The target was subunit IIB of a PTS cellobiose transporter from Bacillota.

Target sequence: MKKVLIICAAGMSSSLIAKKTTDFFKTKNVPIELDATTVSKAPQLIQRGDFDFYLVSPQAKMSYEGLAKEAEKMGLPIDNIPPQSYIPTEAGITSLAKQVFTQLKPQLQAEK

Starting antibody Fv, with VH and VL each numbered sequentially: VH: QVQLVQSGAELKKPGSSVKVSCKASGYEVDRLVINWVKQAPGQGLEWIGRISIRFGFIHYNQDFKDKATLTVDKSTNTAYMELSSLRSEDTAVYYCARRYKHRFDDWGQGTLVTVSS VL: DIQMTQSPSTLSASVGDRVTITCKASENIDDSLSWYQQKPGKAPKLLIYGADDLHTGVPSRFSGSGSGTDFTLTISSLQPDDFATYYCGQFSSDSATFGQGTKVEVK

Predicted structure:
């Protein structure tokens, strides 16, 4: 199971998007799980190292550089989510899932 | 998947400087953070610092901040460590290594730097 | 800085022996500890990470245990290829620190 953390400014939309994207991967039988946190909690969670990929929501984009410093000292990938992928519609969730899968595909293949 | 290849051995006089290179290749090399480690003859491992290839973020061990200077060339995915004002105690093998979570899982082959008069 | 203390510094053993090496941290590092093997003239090689997880390709005779401050590397039946120096490394803080090493040599 690969784990992804969405880092957002606040709010229930990040948890909903994480859940919907996780459910999308479940329907495809892809072992990827997403969770969500806030910018203030993210540095400690990054230091734990329990996630394989970090994503910064559009409203948290100004925090990206500071979060990138934290992720990079751990050797962990971090990217921004494009605004069109941060929408809890089928099209938005599909787009986010493609971004996640593209990043994690080599790691998933290495396990098999 | 990641390979780190270091420059060759160096023989230097006291007071001079040396620049060791570490070229990264393989998967996602632009996201790598290169760590540097010193091993003096017959001694253990001592962390010097790290530099990110993508952003150039640097962090030094305080014991090395006046000795080592870390730089990166993004176009070649190559990290450099320059050691200044060389003394006999700088004689060591210097490694570069990739950190992944809580481990160094990929290491360069090492570069012997010898400082003698 | 977090200090890492290994014991013993040197260990004489025969092929087939059970070998145990310990590593003690000066403060709690949870499970953020890894073990490395180094042979003369070679770079260190990762054996175990997260205190007890085997790295890919490492023989199952190697095992790790512990959490917090006290950690153990065990080789269940020493092989000729296992004569080497072993290091623990902590990754709980912003910097990495290593134990001083344990040399496993032929008896």
């Amino acid at each position: 199971m690969k784990k992804v953390l969405i880092i957002c400014a606040a709010g229930m939309s990040s948890s909903l998007i994480a859940k919907k994207t996780t459910d999308f991967f479940k329907t495809k039988n892809v072992p990827i799980e997403l969770d969500a946190t806030t910018v203030s909690k993210a540095p400690q969670l990054i230091q734990r190292g329990d996630f394989d990929f970090y994503l910064v929501s559009p409203q948290a984009k100004m925090s990206y550089e500071g979060l990138a410093k934290e992720a990079e000292k751990m050797g962990l990938p971090i990217d921004n989510i494009p605004p069109q992928s941060y929408i809890p519609t089928e099209a938005g969730i599909t787009s986010l899932a493609k971004q996640v899968f593209t990043q994690l595909k080599p790691q998933l293949q290495a396990e098999k | 998947q990641v390979q780190l290849v270091q420059s060759g051995a160096e023989l230097k006089k006291p007071g001079s400087s040396v620049k060791v290179s570490c070229k990264a290749s393989g998967y996602e090399v632009d996201r790598l953070v290169i760590n540097w480690v010193k091993q003096a003859p017959g001694q253990g491992l001592e962390w010097i610092g790290r530099i990110s290839i993508r952003f150039g973020f640097i962090h030094y061990n305080q014991d090395f901040k006046d000795k080592a200077t870390l730089t990166v060339d993004k176009s070649t995915n190559t990290a450099y460590m320059e050691l200044s004002s060389l003394r006999s105690e700088d004689t060591a093998v210097y490694y570069c290594a990739r950190r992944y979570k809580h481990r160094f899982d990929d290491w360069g082959q090492g570069t012997l730097v010898t400082v003698s008069s | 800085d977090i200090q890492m203390t290994q014991s013993p510094s040197t260990l004489s053993a025969s092929v087939g022996d059970r070998v145990t090496i310990t590593c003690k941290a000066s403060e709690n590092i949870d499970d953020s500890l890894s073990w490395y093997q180094q042979k003369p003239g070679k770079a260190p090689k990762l054996l175990i990470y997260g205190a007890d997880d085997l790295h890919t390709g490492v023989p199952s005779r190697f095992s790790g245990s512990g959490s917090g401050t006290d950690f153990t590397l065990t080789i269940s039946s020493l092989q000729p290829d296992d004569f080497a120096t072993y290091y623990c490394g902590q990754f709980s803080s912003d910097s990495a620190t290593f134990g001083q090493g344990t040399k496993v040599e032929v008896k």

All structures and binding outcomes described here were predicted from models of the complex, and none was measured.

The outcome of changing VH phenylalanine 57 to tryptophan was a predicted gain in binding. Both rings, in CDR-H2, lay against Glu65, Ala68, Lys69 and Glu72 on a target helix, so the larger indole probably covered the same patch more fully. VH Tyr100 also gained a hydrogen bond to target Asp52. This mutant became the parent sequence.

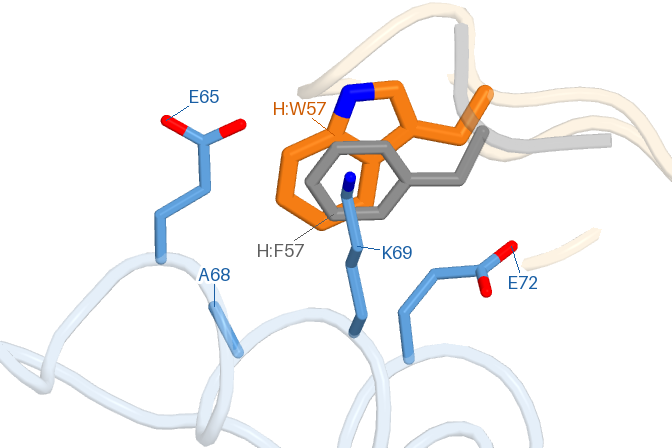
VH phenylalanine 57 to tryptophan, with the old side chain gray, the new one orange, and target Glu65, Ala68, Lys69 and Glu72 blue. Only one of the repeated predictions is pictured each time, with dashes for its possible hydrogen bonds; some don't hold up in repeat predictions, and the text doesn't count them.

Changing VH arginine 31 to tyrosine, in CDR-H1, lowered the predicted affinity. Arginine had rested on target Pro77, formed a salt bridge with Asp79 and hydrogen-bonded to Gln103. Tyrosine packed against Pro77 and Gln103 but made neither polar interaction, and VH Glu28 lost its own bond to Gln103. Packing apparently could not replace the charge pair.

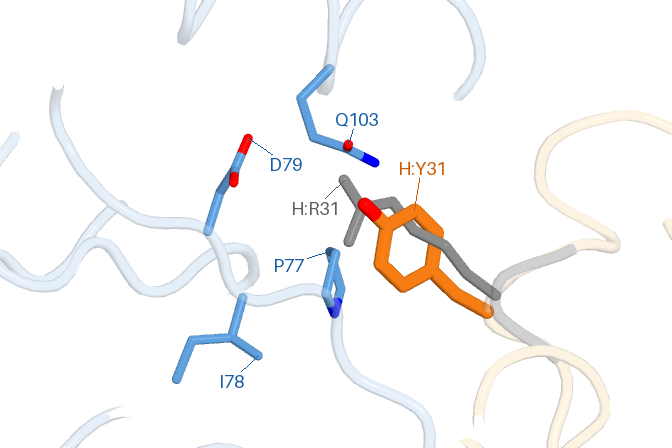
VH arginine 31 to tyrosine, near target Pro77, Ile78, Asp79 and Gln103.

A mutant combining VH tyrosine 27 to threonine, serine 52 to aspartate and phenylalanine 55 to leucine merited a look, because it impaired modeled binding. Threonine lost tyrosine's hydrogen bond to the target Thr102 backbone and only grazed Pro106. Aspartate put a negative charge beside target Glu72, while leucine gave up the ring's contacts with Ala68 and Glu72. The links from VH Glu28 to target Gln103 and VH Arg54 to target Asp79 also disappeared, leaving several possible causes.

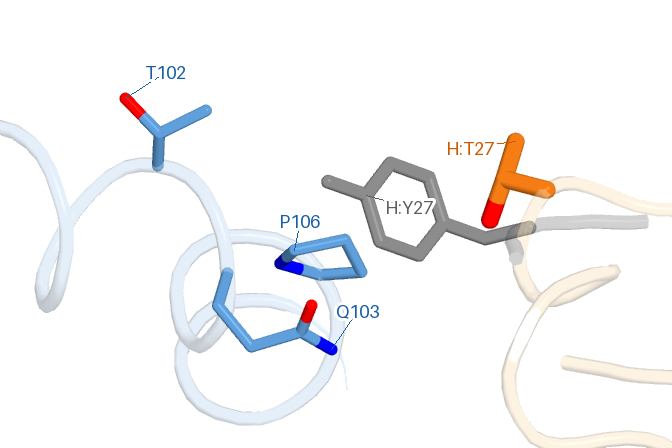
VH tyrosine 27 to threonine, near target Thr102, Gln103 and Pro106.

The model suggested that VH glutamate 28 to asparagine enhanced recognition of the target. Glutamate had hydrogen-bonded to target Gln103, whereas asparagine bonded to that residue's backbone. A neutral amide, which can donate as well as accept hydrogen bonds, may have suited this helix better than a carboxylate. The substitution joined the parent sequence.

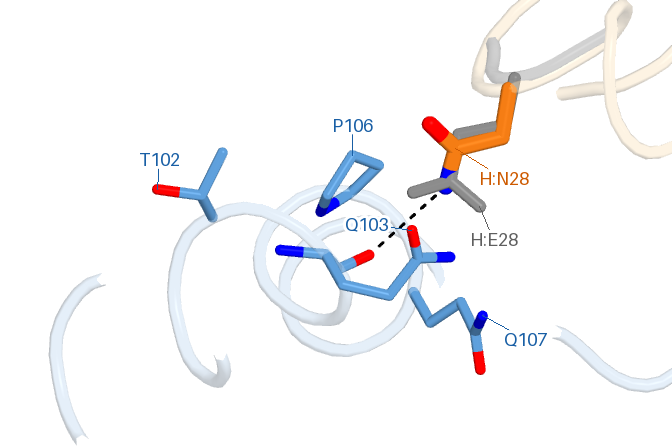
VH glutamate 28 to asparagine, near target Thr102, Gln103, Pro106 and Gln107.

With VH arginine 31 changed to serine, the predicted grip on the target was looser than before. The short side chain made no lasting contact, giving up Pro77, Asp79 and Gln103 together. A new hydrogen bond from VH Tyr100 to target Gln107 evidently did not compensate.

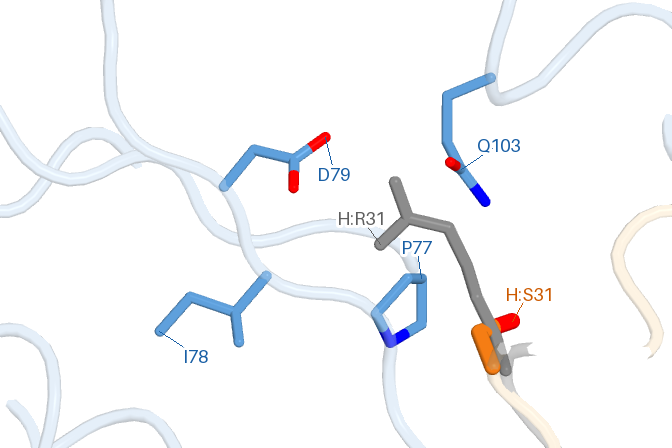
VH arginine 31 to serine, near target Pro77, Ile78, Asp79 and Gln103.

The outcome of VL serine 93 to asparagine was no real change in predicted binding. Neither side chain at this CDR-L3 position engaged the target steadily, so the exchange presumably had little to disturb or improve. The parent sequence kept its serine.

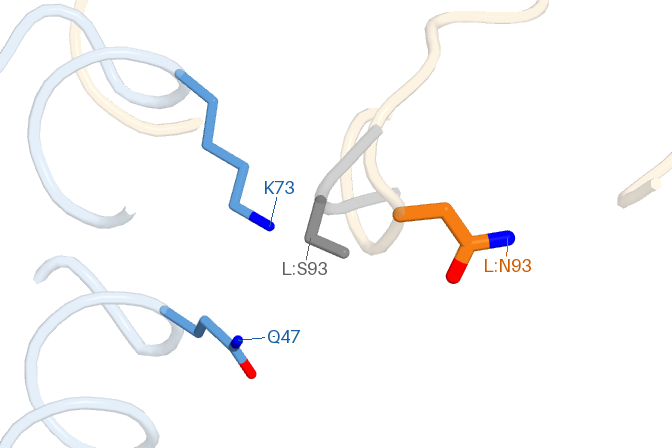
VL serine 93 to asparagine, near target Gln47 and Lys73.

Together, VH tyrosine 27 to leucine, VH arginine 31 to methionine and VL aspartate 94 to glutamate lowered the computed affinity. Leucine kept target Pro106 but lost Gln107, and glutamate preserved the salt bridge with Lys73. Methionine lay against target Pro77 and Ile78 but had no charge to offer Asp79. That loss was the likeliest cause, given the earlier single substitutions, and it came despite new hydrogen bonds from VH Asn28 and Tyr100.

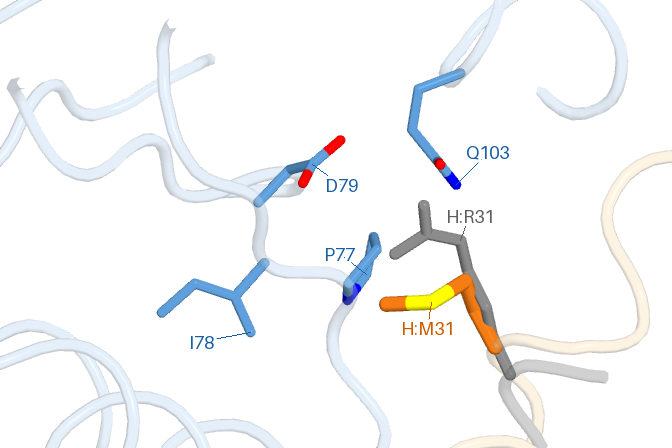
VH arginine 31 to methionine, near target Pro77, Ile78, Asp79 and Gln103.

The combination of VH arginine 31 to tyrosine, VH histidine 102 to tyrosine and VL serine 93 to proline deserved attention, because it impaired predicted binding. Tyr102 kept histidine's contacts with the target Gln47 backbone and Met74, and proline added packing on Gln47 and Lys73. VH Tyr31, however, retained only target Pro77, and VH Asn28 lost its backbone bond. The missing arginine may have masked any benefit from the other substitutions.

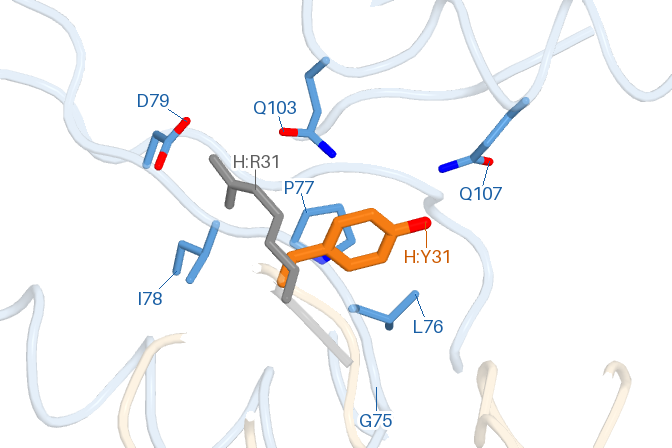
VH arginine 31 to tyrosine, near target Gly75, Leu76, Pro77, Ile78, Asp79, Gln103 and Gln107.

Modeling suggested that VH isoleucine 51 to serine, VH tyrosine 100 to lysine and VL serine 93 to arginine jointly hindered recognition. Position 51 only brushed target Glu72 in either form, and VL Arg93 found no steady partner. In CDR-H3, tyrosine had bonded to target Asp52 and covered Leu76. Lysine did neither and brought its charge close to target Lys2, which made it the most plausible culprit.

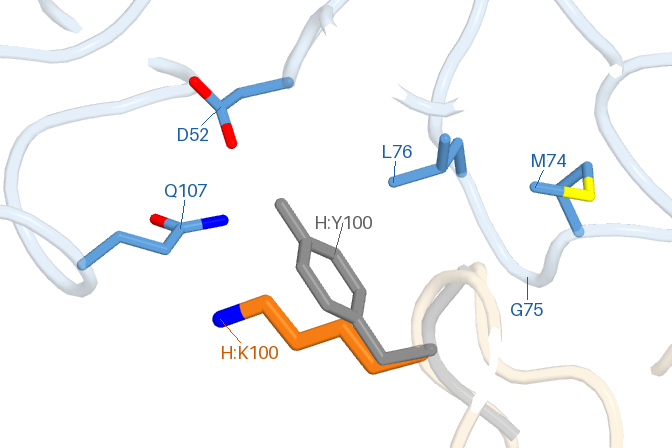
VH tyrosine 100 to lysine, near target Asp52, Met74, Gly75, Leu76 and Gln107.

The mutant carrying VH lysine 101 to leucine had a looser predicted grip than the parent sequence. Leucine preserved the packing on target Gly49 and Leu76 and the main-chain hydrogen bond with Met74. Without an amino group, it lost the salt bridge to Asp52 and the bond to the Gly49 backbone, and contacts in CDR-H1 and CDR-H2 shifted too. The site seemed to need lysine's charged tip as well as its hydrocarbon stem.

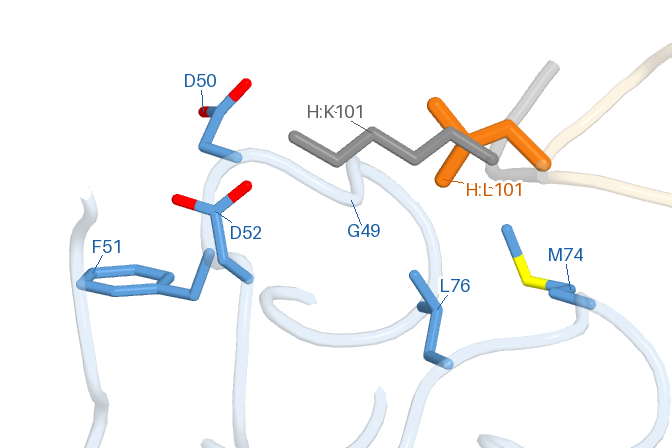
VH lysine 101 to leucine, near target Gly49, Asp50, Phe51, Asp52, Met74 and Leu76.

The outcome of VH asparagine 28 to threonine, VH phenylalanine 55 to histidine and VL aspartate 94 to glutamate was essentially unchanged predicted binding. Threonine lost the bond to the target Gln103 backbone. Histidine left target Ala68 but hydrogen-bonded to Glu72, as VH Ser52 now did, and glutamate maintained the salt bridge with target Lys73. Gains and losses may have canceled, and the parent sequence stood.

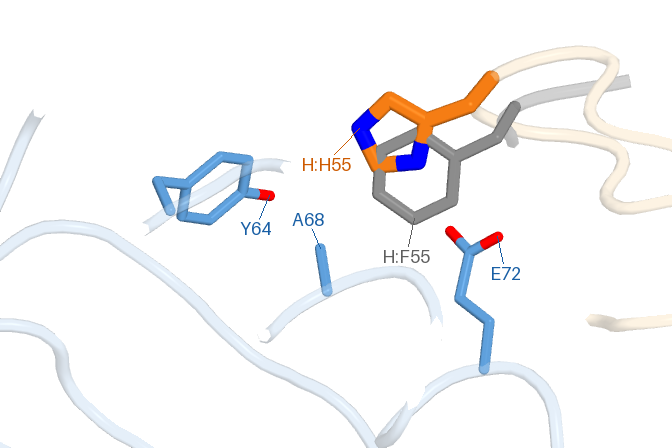
VH phenylalanine 55 to histidine, near target Tyr64, Ala68 and Glu72.

Changing VH arginine 99 to tyrosine lowered the predicted affinity sharply. Tyrosine still packed on target Met74 but lacked arginine's hydrogen bond to the Lys73 backbone. VH Lys101 also lost its hold on target Gly49, and VH Phe55 left Ala68. Although VH His102 gained a bond to the target Arg48 backbone, the ring seemed to unsettle more than its own site.

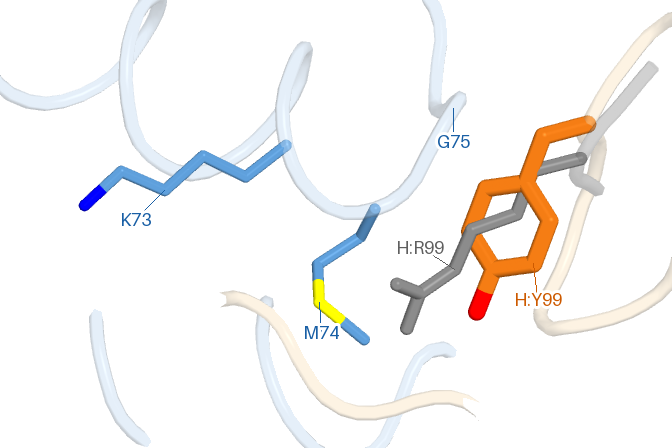
VH arginine 99 to tyrosine, near target Lys73, Met74 and Gly75.

A mutant with VH arginine 31 to threonine, arginine 50 to asparagine and lysine 101 to tryptophan was worth examining, because it severely impaired predicted binding. The original residues had formed salt bridges with target Asp79, Glu72 and Asp52, respectively. The mutant could not be placed reliably on the target, so its contacts were unknown, but removing all three charges was a plausible cause.

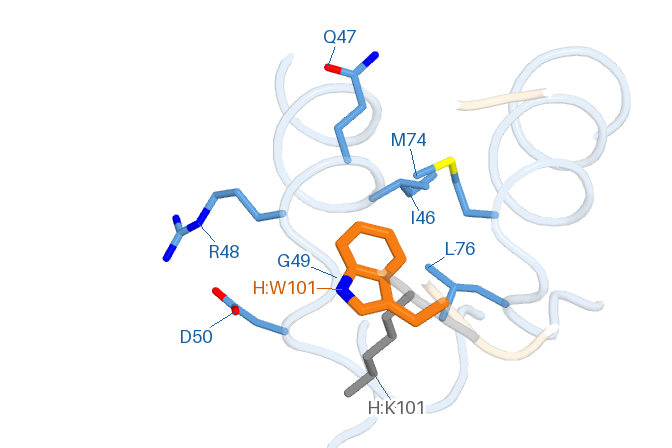
VH lysine 101 to tryptophan, with target Ile46, Gln47, Arg48, Gly49, Asp50, Met74 and Leu76.

The model suggested that VH tyrosine 27 to threonine, tryptophan 57 to tyrosine and lysine 101 to tryptophan greatly hindered recognition. Again, no trustworthy binding arrangement emerged. Both this mutant and the preceding one put a bulky, neutral ring in place of the lysine that paired with target Asp52. That cast suspicion on VH Trp101, although it was never tested alone.

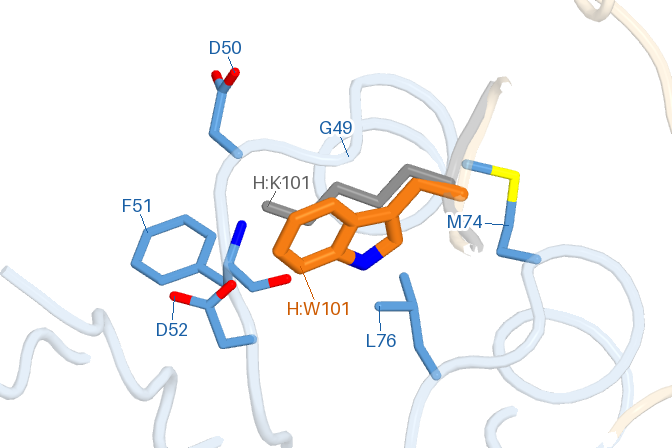
VH lysine 101 to tryptophan, laid onto the parent sequence's pose, with target Gly49, Asp50, Phe51, Asp52, Met74 and Leu76.

With VH tyrosine 27 to serine, VL serine 32 to histidine and VL serine 93 to proline, the predicted grip was tighter than before. VH Ser27 kept target Pro106 but lost Gln107, which now hydrogen-bonded to VH Tyr100. The two VL serines had made no steady contact, whereas histidine, in CDR-L1, lightly touched target Gln47 and Arg48, and proline packed on Gln47 and Lys73. VH His102 also settled against target Arg48. The added packing may have helped, though no substitution could be credited individually. All three entered the parent sequence.

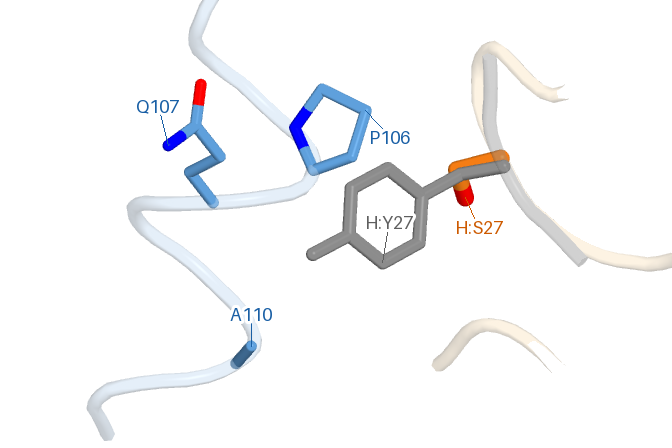
VH tyrosine 27 to serine, near target Pro106, Gln107 and Ala110.

The outcome of VH asparagine 28 to aspartate was a predicted loss of binding. Like the original glutamate, aspartate bonded to target Gln103 without making asparagine's backbone interaction, again suggesting that an acid suited this position less well. VH Arg31 gained contacts with target Pro77 and Ile78, but VH Arg54 lost a hydrogen bond to Tyr64 of the target.

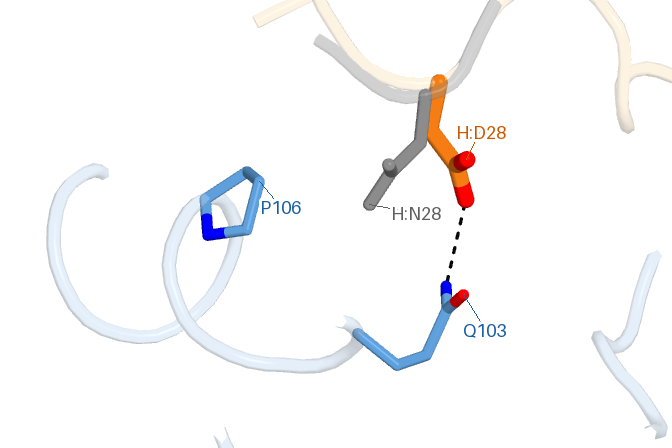
VH asparagine 28 to aspartate, near target Gln103 and Pro106.

Together, VH serine 52 to phenylalanine, arginine 54 to glutamine and arginine 99 to lysine lowered the computed affinity steeply. Phenylalanine packed on target Glu72 as serine had, and lysine kept the bond to the Lys73 backbone but lost Met74. Glutamine gave up arginine's salt bridge with target Asp79 and its hydrogen bonds to Tyr64 and the Ile78 backbone. This was the most conspicuous loss, though its share of the decline was not isolated.

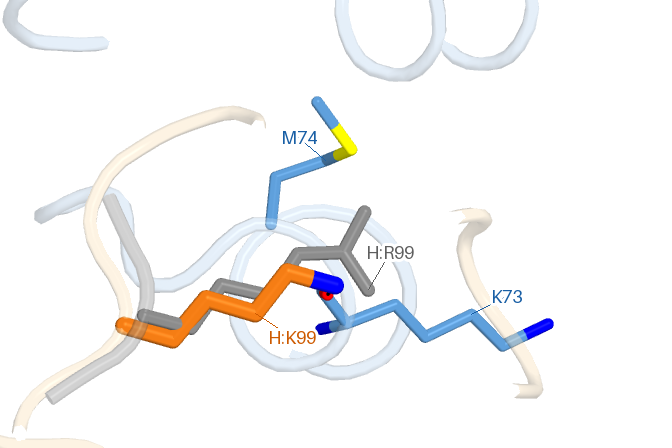
VH arginine 99 to lysine, near target Lys73 and Met74.

The best design carried Ser27, Asn28 and Trp57 in VH and His32 and Pro93 in VL. It had a confidently modeled interface and was predicted to bind far better than the starting antibody.

Final sequence: VH: QVQLVQSGAELKKPGSSVKVSCKASGSNVDRLVINWVKQAPGQGLEWIGRISIRFGWIHYNQDFKDKATLTVDKSTNTAYMELSSLRSEDTAVYYCARRYKHRFDDWGQGTLVTVSS VL: DIQMTQSPSTLSASVGDRVTITCKASENIDDHLSWYQQKPGKAPKLLIYGADDLHTGVPSRFSGSGSGTDFTLTISSLQPDDFATYYCGQFSPDSATFGQGTKVEVK

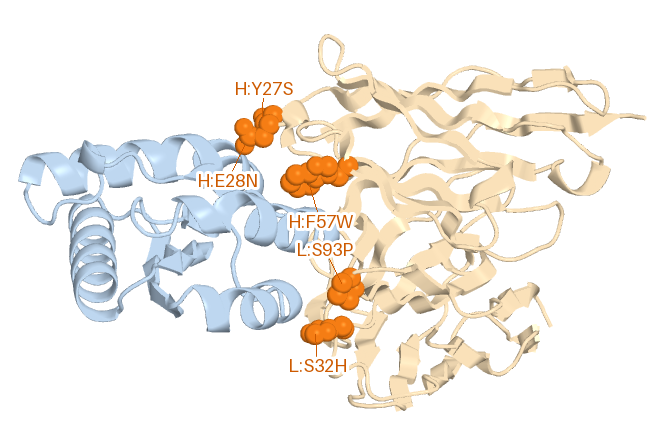
The final complex, with the target pale blue, the binder pale orange and the side chains that differ from the start shown as orange spheres.

The predictions favored long, basic side chains facing the target's acids: VH Arg31 and Arg54 at Asp79, Arg50 at Glu72, and Lys101 at Asp52. They also favored VH Arg99 against the target Lys73 backbone and Met74. Single substitutions supported the choices at positions 31, 99 and 101, while the evidence for 50 and 54 came only from combinations.

Around this charged core, the models preferred tryptophan at VH 57 over the target helix from Glu65 to Glu72, and a neutral amide at VH 28 beside the Gln103 backbone. The best design also kept VH Tyr100 on target Leu76 and an acid at VL 94 opposite Lys73, and it added light-chain packing near Gln47. The predictions argued against trading the basic residues for neutral ones, even where packing survived, and against an acid at VH 28. More tentatively, they disfavored placing like charges beside target Glu72 or Lys2.